The target is D-aminoacyl-tRNA deacylase from Stutzerimonas stutzeri: MKGLIQRVRHARVEVAGEIVGAIDQGLLVLVGVEREDDQARADKLLHKLLNYRVFGDEQGKMNRSLKDIGGGLLLVSQFTLAADTRSGLRPSFSSAAPPAHGEALYDYLLARARDQHPEVACGRFGAEMQVHLVNDGPVTFLLES

The starting binder is a nanobody, numbered sequentially along its chain: AVQLQASGGGFVQPGGSLRLSCAASGFTFSYYNMGWFRQAPGKEREFVSAISASGGSTYYADSVKGRFTISRDNSKNTVYLQMNSLRAEDTATYYCARPTQYPESYKVKLEYVSVWGQGTQVTVSS

Structure prediction before any mutation:
Amino acid sequence: MKGLIQRVRHARVEVAGEIVGAIDQGLLVLVGVEREDDQARADKLLHKLLNYRVFGDEQGKMNRSLKDIGGGLLLVSQFTLAADTRSGLRPSFSSAAPPAHGEALYDYLLARARDQHPEVACGRFGAEMQVHLVNDGPVTFLLES
Amino acid sequence: AVQLQASGGGFVQPGGSLRLSCAASGFTFSYYNMGWFRQAPGKEREFVSAISASGGSTYYADSVKGRFTISRDNSKNTVYLQMNSLRAEDTATYYCARPTQYPESYKVKLEYVSVWGQGTQVTVSS
């Protein structure tokens, strides 16, 4: 399961001009569910999302996690993140989960995140979304489980 | 620190009106949807109303629809609940809430609330 994380000062998701989810300081995560993903891989990704050290300490070094700062976690489904882009000028989606499997694991990930972290928001699965963010750094990682 | 301060509760006769206010601080208020919940003694906290960040969309529990109106003023970081035609069953502690999620068409669930205000008491009695 892929999570493209961005460290943000603010982020929000709009659908048809309405804000459906928002955070202040924290992580915006684009989630790509792959065909062979399961709940165990979702749990491993979530552990990384909460504990990966990307926030500055008192000396400005990236020694703090999202959990350490009590920041917001904004989970946005991103089907295209599961694409194979290594060949040609067209993406291959053979590795992407079918929509029903992708939604089920995204919903599982979201429920588990809400059990473990106080500030969790999401987009709307399968909707056209406008994602607004201020990347703070910038700081961006592709996390995989 | 994120804070929500609810006020405007009191005693009122059946059929009367009250206006609740909730002043917010410590976050980017205009980015967040806001809501009202209530809790009667011995009962679970229940959804009353929600409003989108822009104020463009509103939702109401069936029990209050047509009697209550939620509004917001983003310049004052304040959300309001106008309660008309009050009934004895509206007696509860009312809580202002900041949900992290705004459902497409339905109630804000308790698990979507990241911040709770202190309550304000509303008592409707003859």

All structures and outcomes here are computed predictions, with no experimental confirmation.

Problem: After S52N in CDR2, how well does this binder bind?

Solution: About as well as before, the prediction says. Binder Ser52 only grazes target Glu18, whereas the longer Asn52 hydrogen-bonds to it. Binder Ser57 loses its own bond to that glutamate, among other small changes, so the gains and losses may cancel. The starting design remains the incumbent, the best so far.

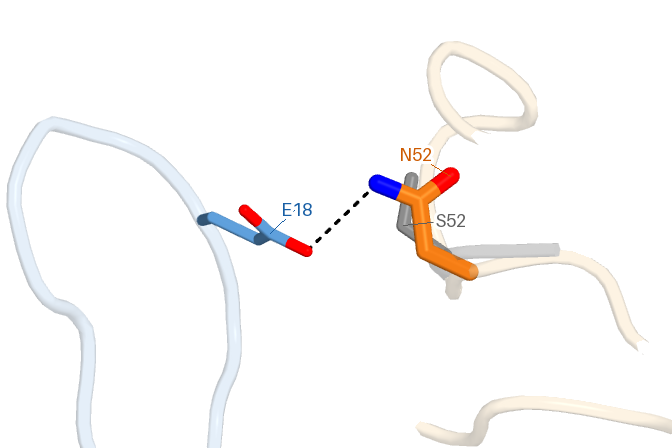
S52N beside target Glu18, with the old side chain in gray, the new one in orange and the target in blue. Each close-up shows one of several predicted models, with close polar atoms joined by dashes; some don't hold up in repeat predictions, and the text doesn't count them.

Problem: What happens to binding when the binder carries R98H/T100I in CDR3?

Solution: Predicted binding deteriorates sharply. In the incumbent, Arg98 forms a salt bridge with target Glu119, while Thr100 hydrogen-bonds to the backbone of target Val120 and rests against Ala121. Histidine is shorter than arginine and mostly neutral, and isoleucine lacks a hydroxyl, so either swap could hurt. The candidate has no reliable pose to inspect and is dropped.

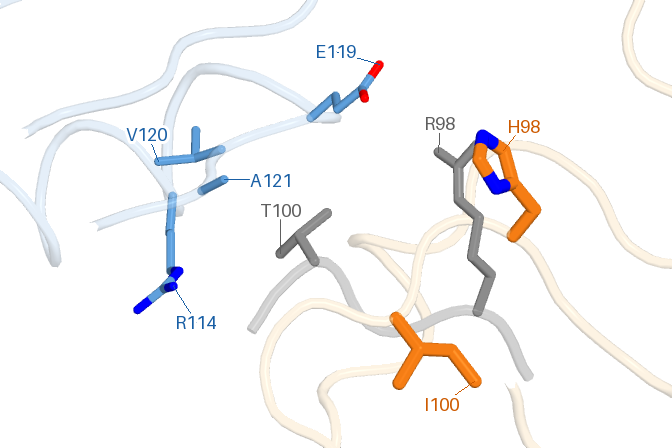
R98H/T100I with target Arg114, Glu119, Val120 and Ala121.

Problem: Gain, loss or no change from Y31D/E104D?

Solution: A large predicted loss. The incumbent's Tyr31, in CDR1, lies against target His10 and Arg12, and its Glu104, in CDR3, forms a salt bridge with target Arg124. The swaps remove a ring and shorten an acid, but this candidate cannot be placed with confidence and does not separate their effects. The incumbent stays.

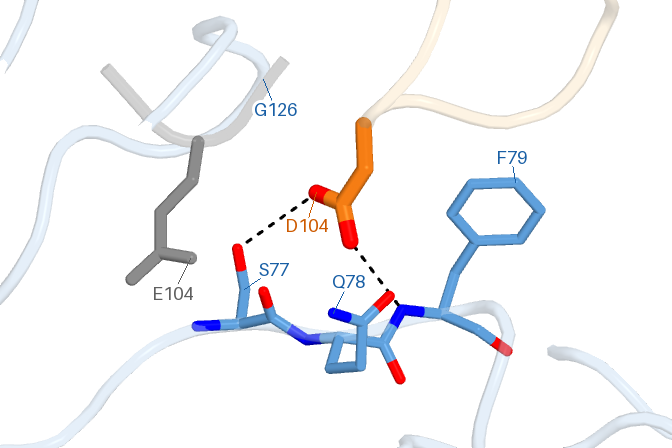
E104D, with the old binder overlaid on the new pose, and target Ser77, Gln78, Phe79 and Gly126.

Problem: Any binding penalty from T100A in CDR3?

Solution: None is predicted, and no bonus either. Alanine gives up the threonine's contacts with target Val120 and Ala121. The pose shifts and other contacts are traded, with binder Tyr31 now reaching target Ala22, which may compensate. The threonine hydroxyl seems dispensable, but the swap is not kept.

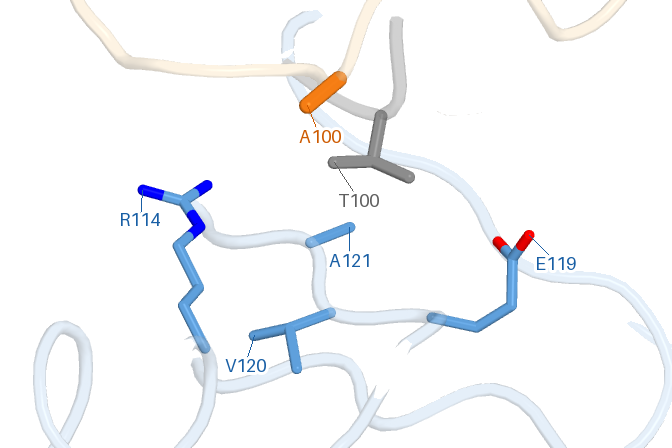
T100A with target Arg114, Glu119, Val120 and Ala121.

Problem: After R98H alone, how well does the nanobody bind?

Solution: Less well than before, by prediction. No trustworthy pose emerges, but histidine probably lacks the reach and charge that let binder Arg98 pair with target Glu119. The loss is milder than with R98H/T100I, suggesting that isoleucine adds harm in that pairing. Arg98 stays.

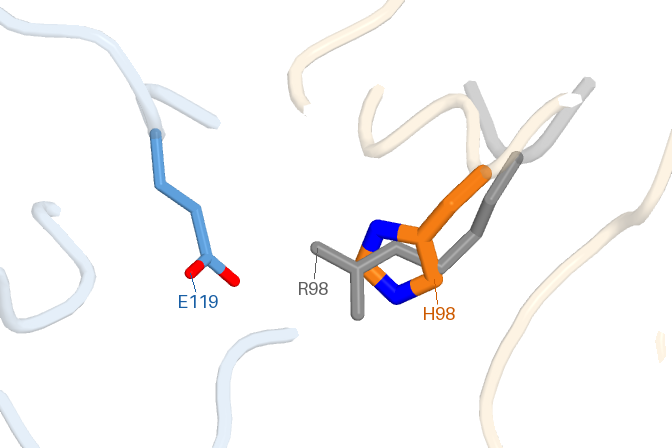
R98H with target Glu119.

Problem: What happens to binding with P103T in CDR3?

Solution: It is expected to stay level. Binder Pro103 only brushes target Arg124, and threonine finds no lasting partner. Binder Ser52 and Ser54 gain hydrogen bonds to target Glu18 without evident benefit. The loop apparently does not depend on proline's rigidity here, and the incumbent stands.

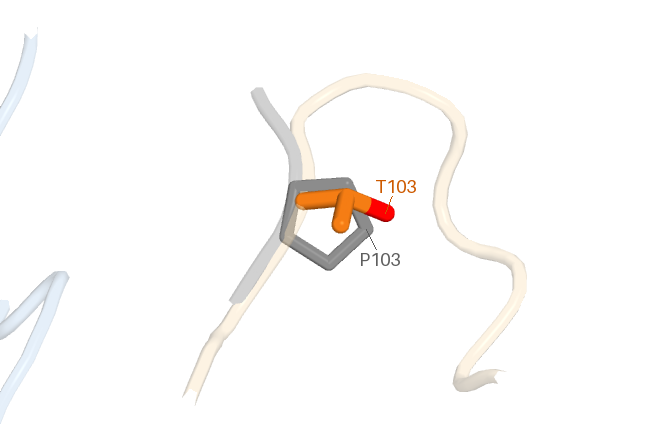
P103T, with no target residue near enough to draw.

Problem: Gain, loss or no change from E104D alone?

Solution: No predicted change. The shorter aspartate keeps the salt bridge to target Arg124, though it loses the packing against it, and a few contacts disappear elsewhere. This tolerance points to Y31D, alone or in combination, as the likely trouble in Y31D/E104D. The binder keeps Glu104.

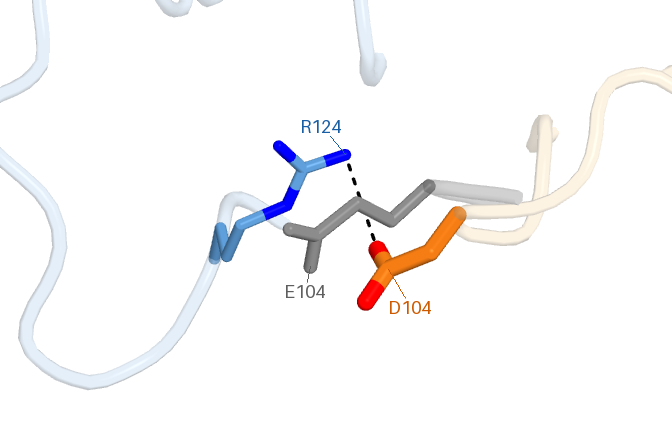
E104D with target Arg124.

Problem: Any binding penalty from Y102F in CDR3?

Solution: None; it is a predicted bonus. Both rings lie against target Val20, and both residues share a backbone-to-backbone hydrogen bond with it. Binder Tyr32 gains a bond to the backbone of target Ile23. A ring without a hydroxyl may suit the nonpolar valine better, though the local contacts show no difference. This candidate becomes the incumbent.

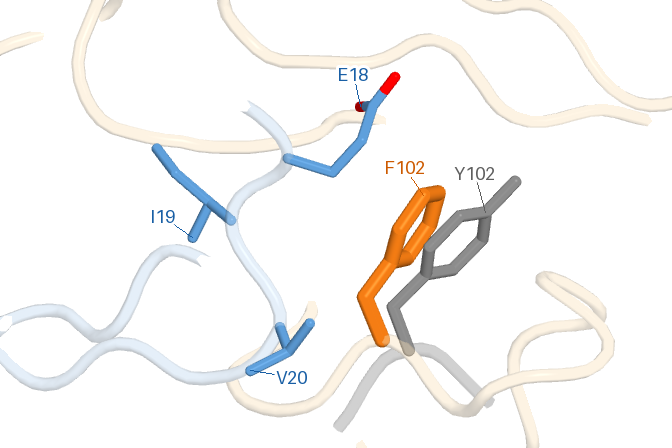
Y102F with target Glu18, Ile19 and Val20.

Problem: After Y112E in CDR3, how well does this binder bind?

Solution: It is predicted to bind less well. Binder Tyr112 leans on target Arg114, whereas glutamate, despite its complementary charge, makes no stable contact. Other incumbent contacts vanish too, including a salt bridge that binder Arg98 by now makes with target Asp24. These losses plausibly outweigh new bonds from binder Thr28 to that aspartate. The swap is dropped.

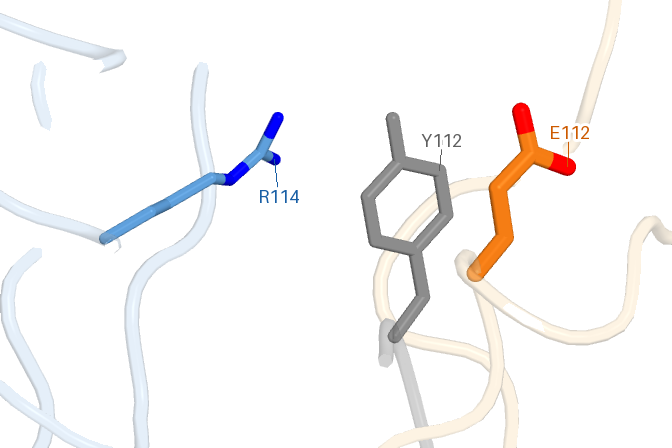
Y112E with target Arg114.

Problem: What happens to binding when the binder carries Y32R/Y112D?

Solution: Modelled binding improves. In CDR1, Tyr32 touches target Ala22 and hydrogen-bonds to Ile23 and Asp24. Its replacement, Arg32, forms a salt bridge with Asp24 and bonds to the Ala22 backbone. In CDR3, Asp112 replaces ring packing with a salt bridge to target Arg114. Both swaps pair opposite charges, and either could be responsible. Both enter the incumbent.

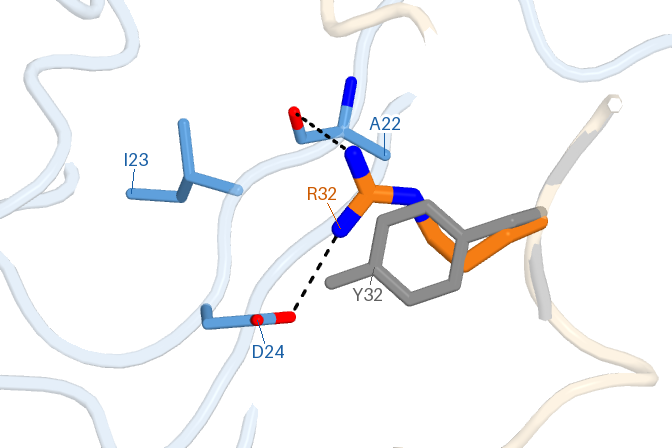
Y32R with target Ala22, Ile23 and Asp24.

Problem: Gain, loss or no change from Y106E in CDR3?

Solution: No change is predicted. Neither residue holds a contact with the target, which probably explains why so different a side chain is tolerated. Binder Ser52 and Ser54 take over from Ser57 in bonding to target Glu18. The incumbent stays.

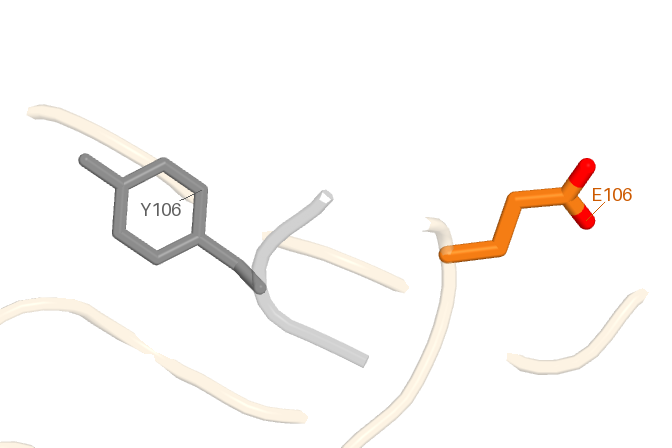
Y106E, with the old binder overlaid on the new pose and no target residue near enough to draw.

Problem: Any binding penalty from T100W?

Solution: The prediction shows neither penalty nor bonus. The incumbent's Thr100 now touches target Glu119 and shares a backbone hydrogen bond with target Ala22. Tryptophan keeps both and also reaches target Pro118, Val120 and Ala121. However, binder Arg32 loses its bond to Ala22, and binder Gln101 and Ser114 lose packing, perhaps offsetting the broader contact. Thr100 stays.

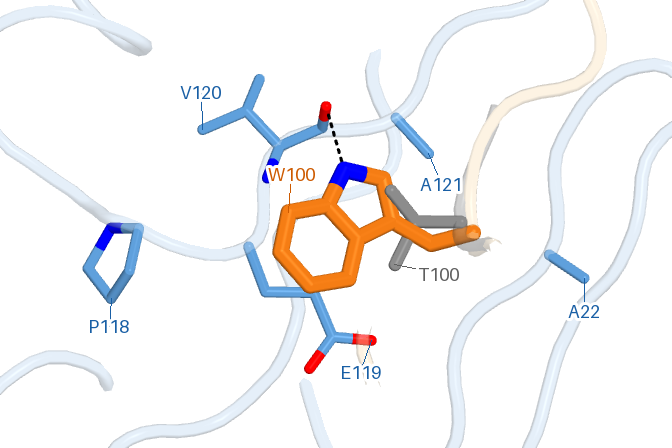
T100W with target Ala22, Pro118, Glu119, Val120 and Ala121.

Problem: After R32Y in CDR1, how well does the nanobody bind?

Solution: Far less well, according to the prediction. The restored tyrosine touches target Ala22, Ile23 and Asp24 and still forms hydrogen bonds, but it cannot make the salt bridge. Binder Thr100 also loses its backbone bond to target Ala22. Because binder Asp112 is unchanged, this isolates the value of Arg32, whose charge pairing may also help seat CDR3. The incumbent keeps its arginine.

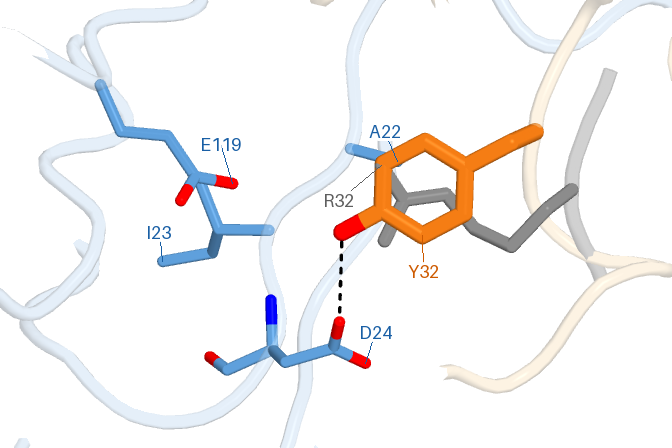
R32Y with target Ala22, Ile23, Asp24 and Glu119.

Problem: What happens to binding with S114Y in the binder's CDR3?

Solution: Computed binding stays level. Serine already touches target Glu119, and tyrosine extends that contact to Pro118, while binder Tyr31 loses contact with target His10. The extra surface seems to bring no net benefit, and the swap is not kept.

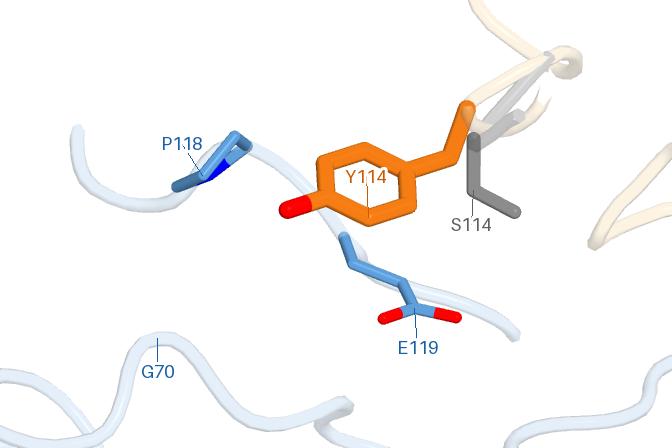
S114Y with target Gly70, Pro118 and Glu119.

Problem: Gain, loss or no change from Y31F/Y106E?

Solution: No change in predicted binding. Binder Phe31 sits against target His10 and Arg12 as tyrosine does, and binder Glu106 again finds no partner. This suggests that the ring at position 31 can do its job without the hydroxyl. Neither swap is carried forward.

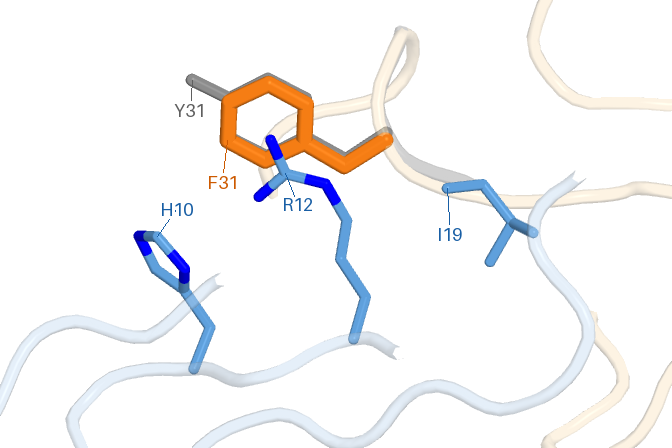
Y31F with target His10, Arg12 and Ile19.

Problem: Any binding penalty from F102W in CDR3?

Solution: None; a slight bonus is predicted. Tryptophan preserves both the backbone hydrogen bond and the packing with target Val20. Its larger ring may cover the valine a little better, although the unchanged contacts do not explain the gain. This candidate becomes the incumbent.

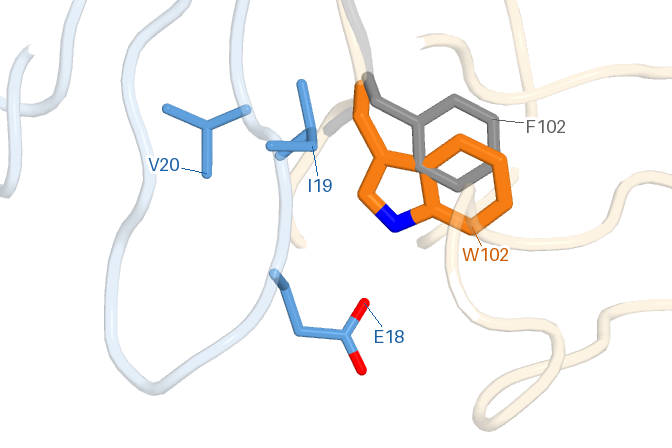
F102W with target Glu18, Ile19 and Val20.

The best design overall carries Y32R/F102W/Y112D counted from the Y102F candidate, or Y32R/Y102W/Y112D from the start. It is predicted to bind far better than the starting design, with moderate confidence in its modelled interface.

Its sequence is: AVQLQASGGGFVQPGGSLRLSCAASGFTFSYRNMGWFRQAPGKEREFVSAISASGGSTYYADSVKGRFTISRDNSKNTVYLQMNSLRAEDTATYYCARPTQWPESYKVKLEDVSVWGQGTQVTVSS

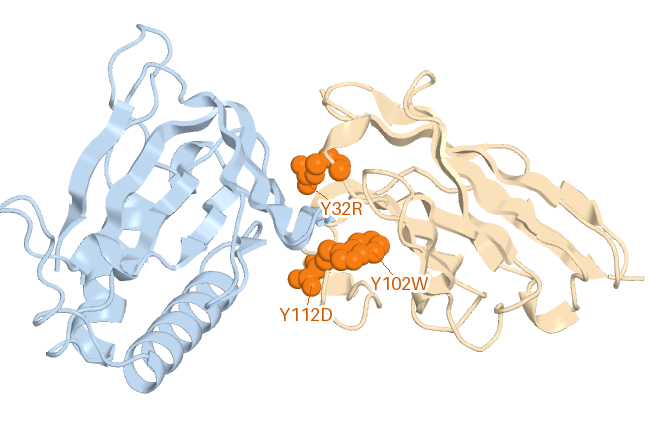
The whole final complex, with the target pale blue, the binder pale orange and the side chains that differ from the start as orange spheres.

Against this target, the predictions favor a binder that hydrogen-bonds to the backbone of the strand from Ile19 to Ala22 and matches the charges nearby. Binder Arg32, Asn33, Thr100, Gln101 and Trp102 supply those bonds. The clearest preference is for arginine at binder positions 32 and 98, both of which finally pair with target Asp24. At binder position 104, either acid can serve target Arg124.

The predictions also favor aromatic rings at two binder positions: tyrosine or phenylalanine at 31, against target His10 and Arg12, and phenylalanine or, slightly better, tryptophan at 102, against target Val20. Binder Asp112 is less certain, since it is never tested alone and its bridge to target Arg114 is not among the final contacts.

The swaps they disfavor are histidine at binder position 98, a return to tyrosine at 32, glutamate in place of tyrosine at 112, and probably aspartate at 31. Extra contacts from larger side chains at binder positions 52, 100 and 114 bring no predicted gain.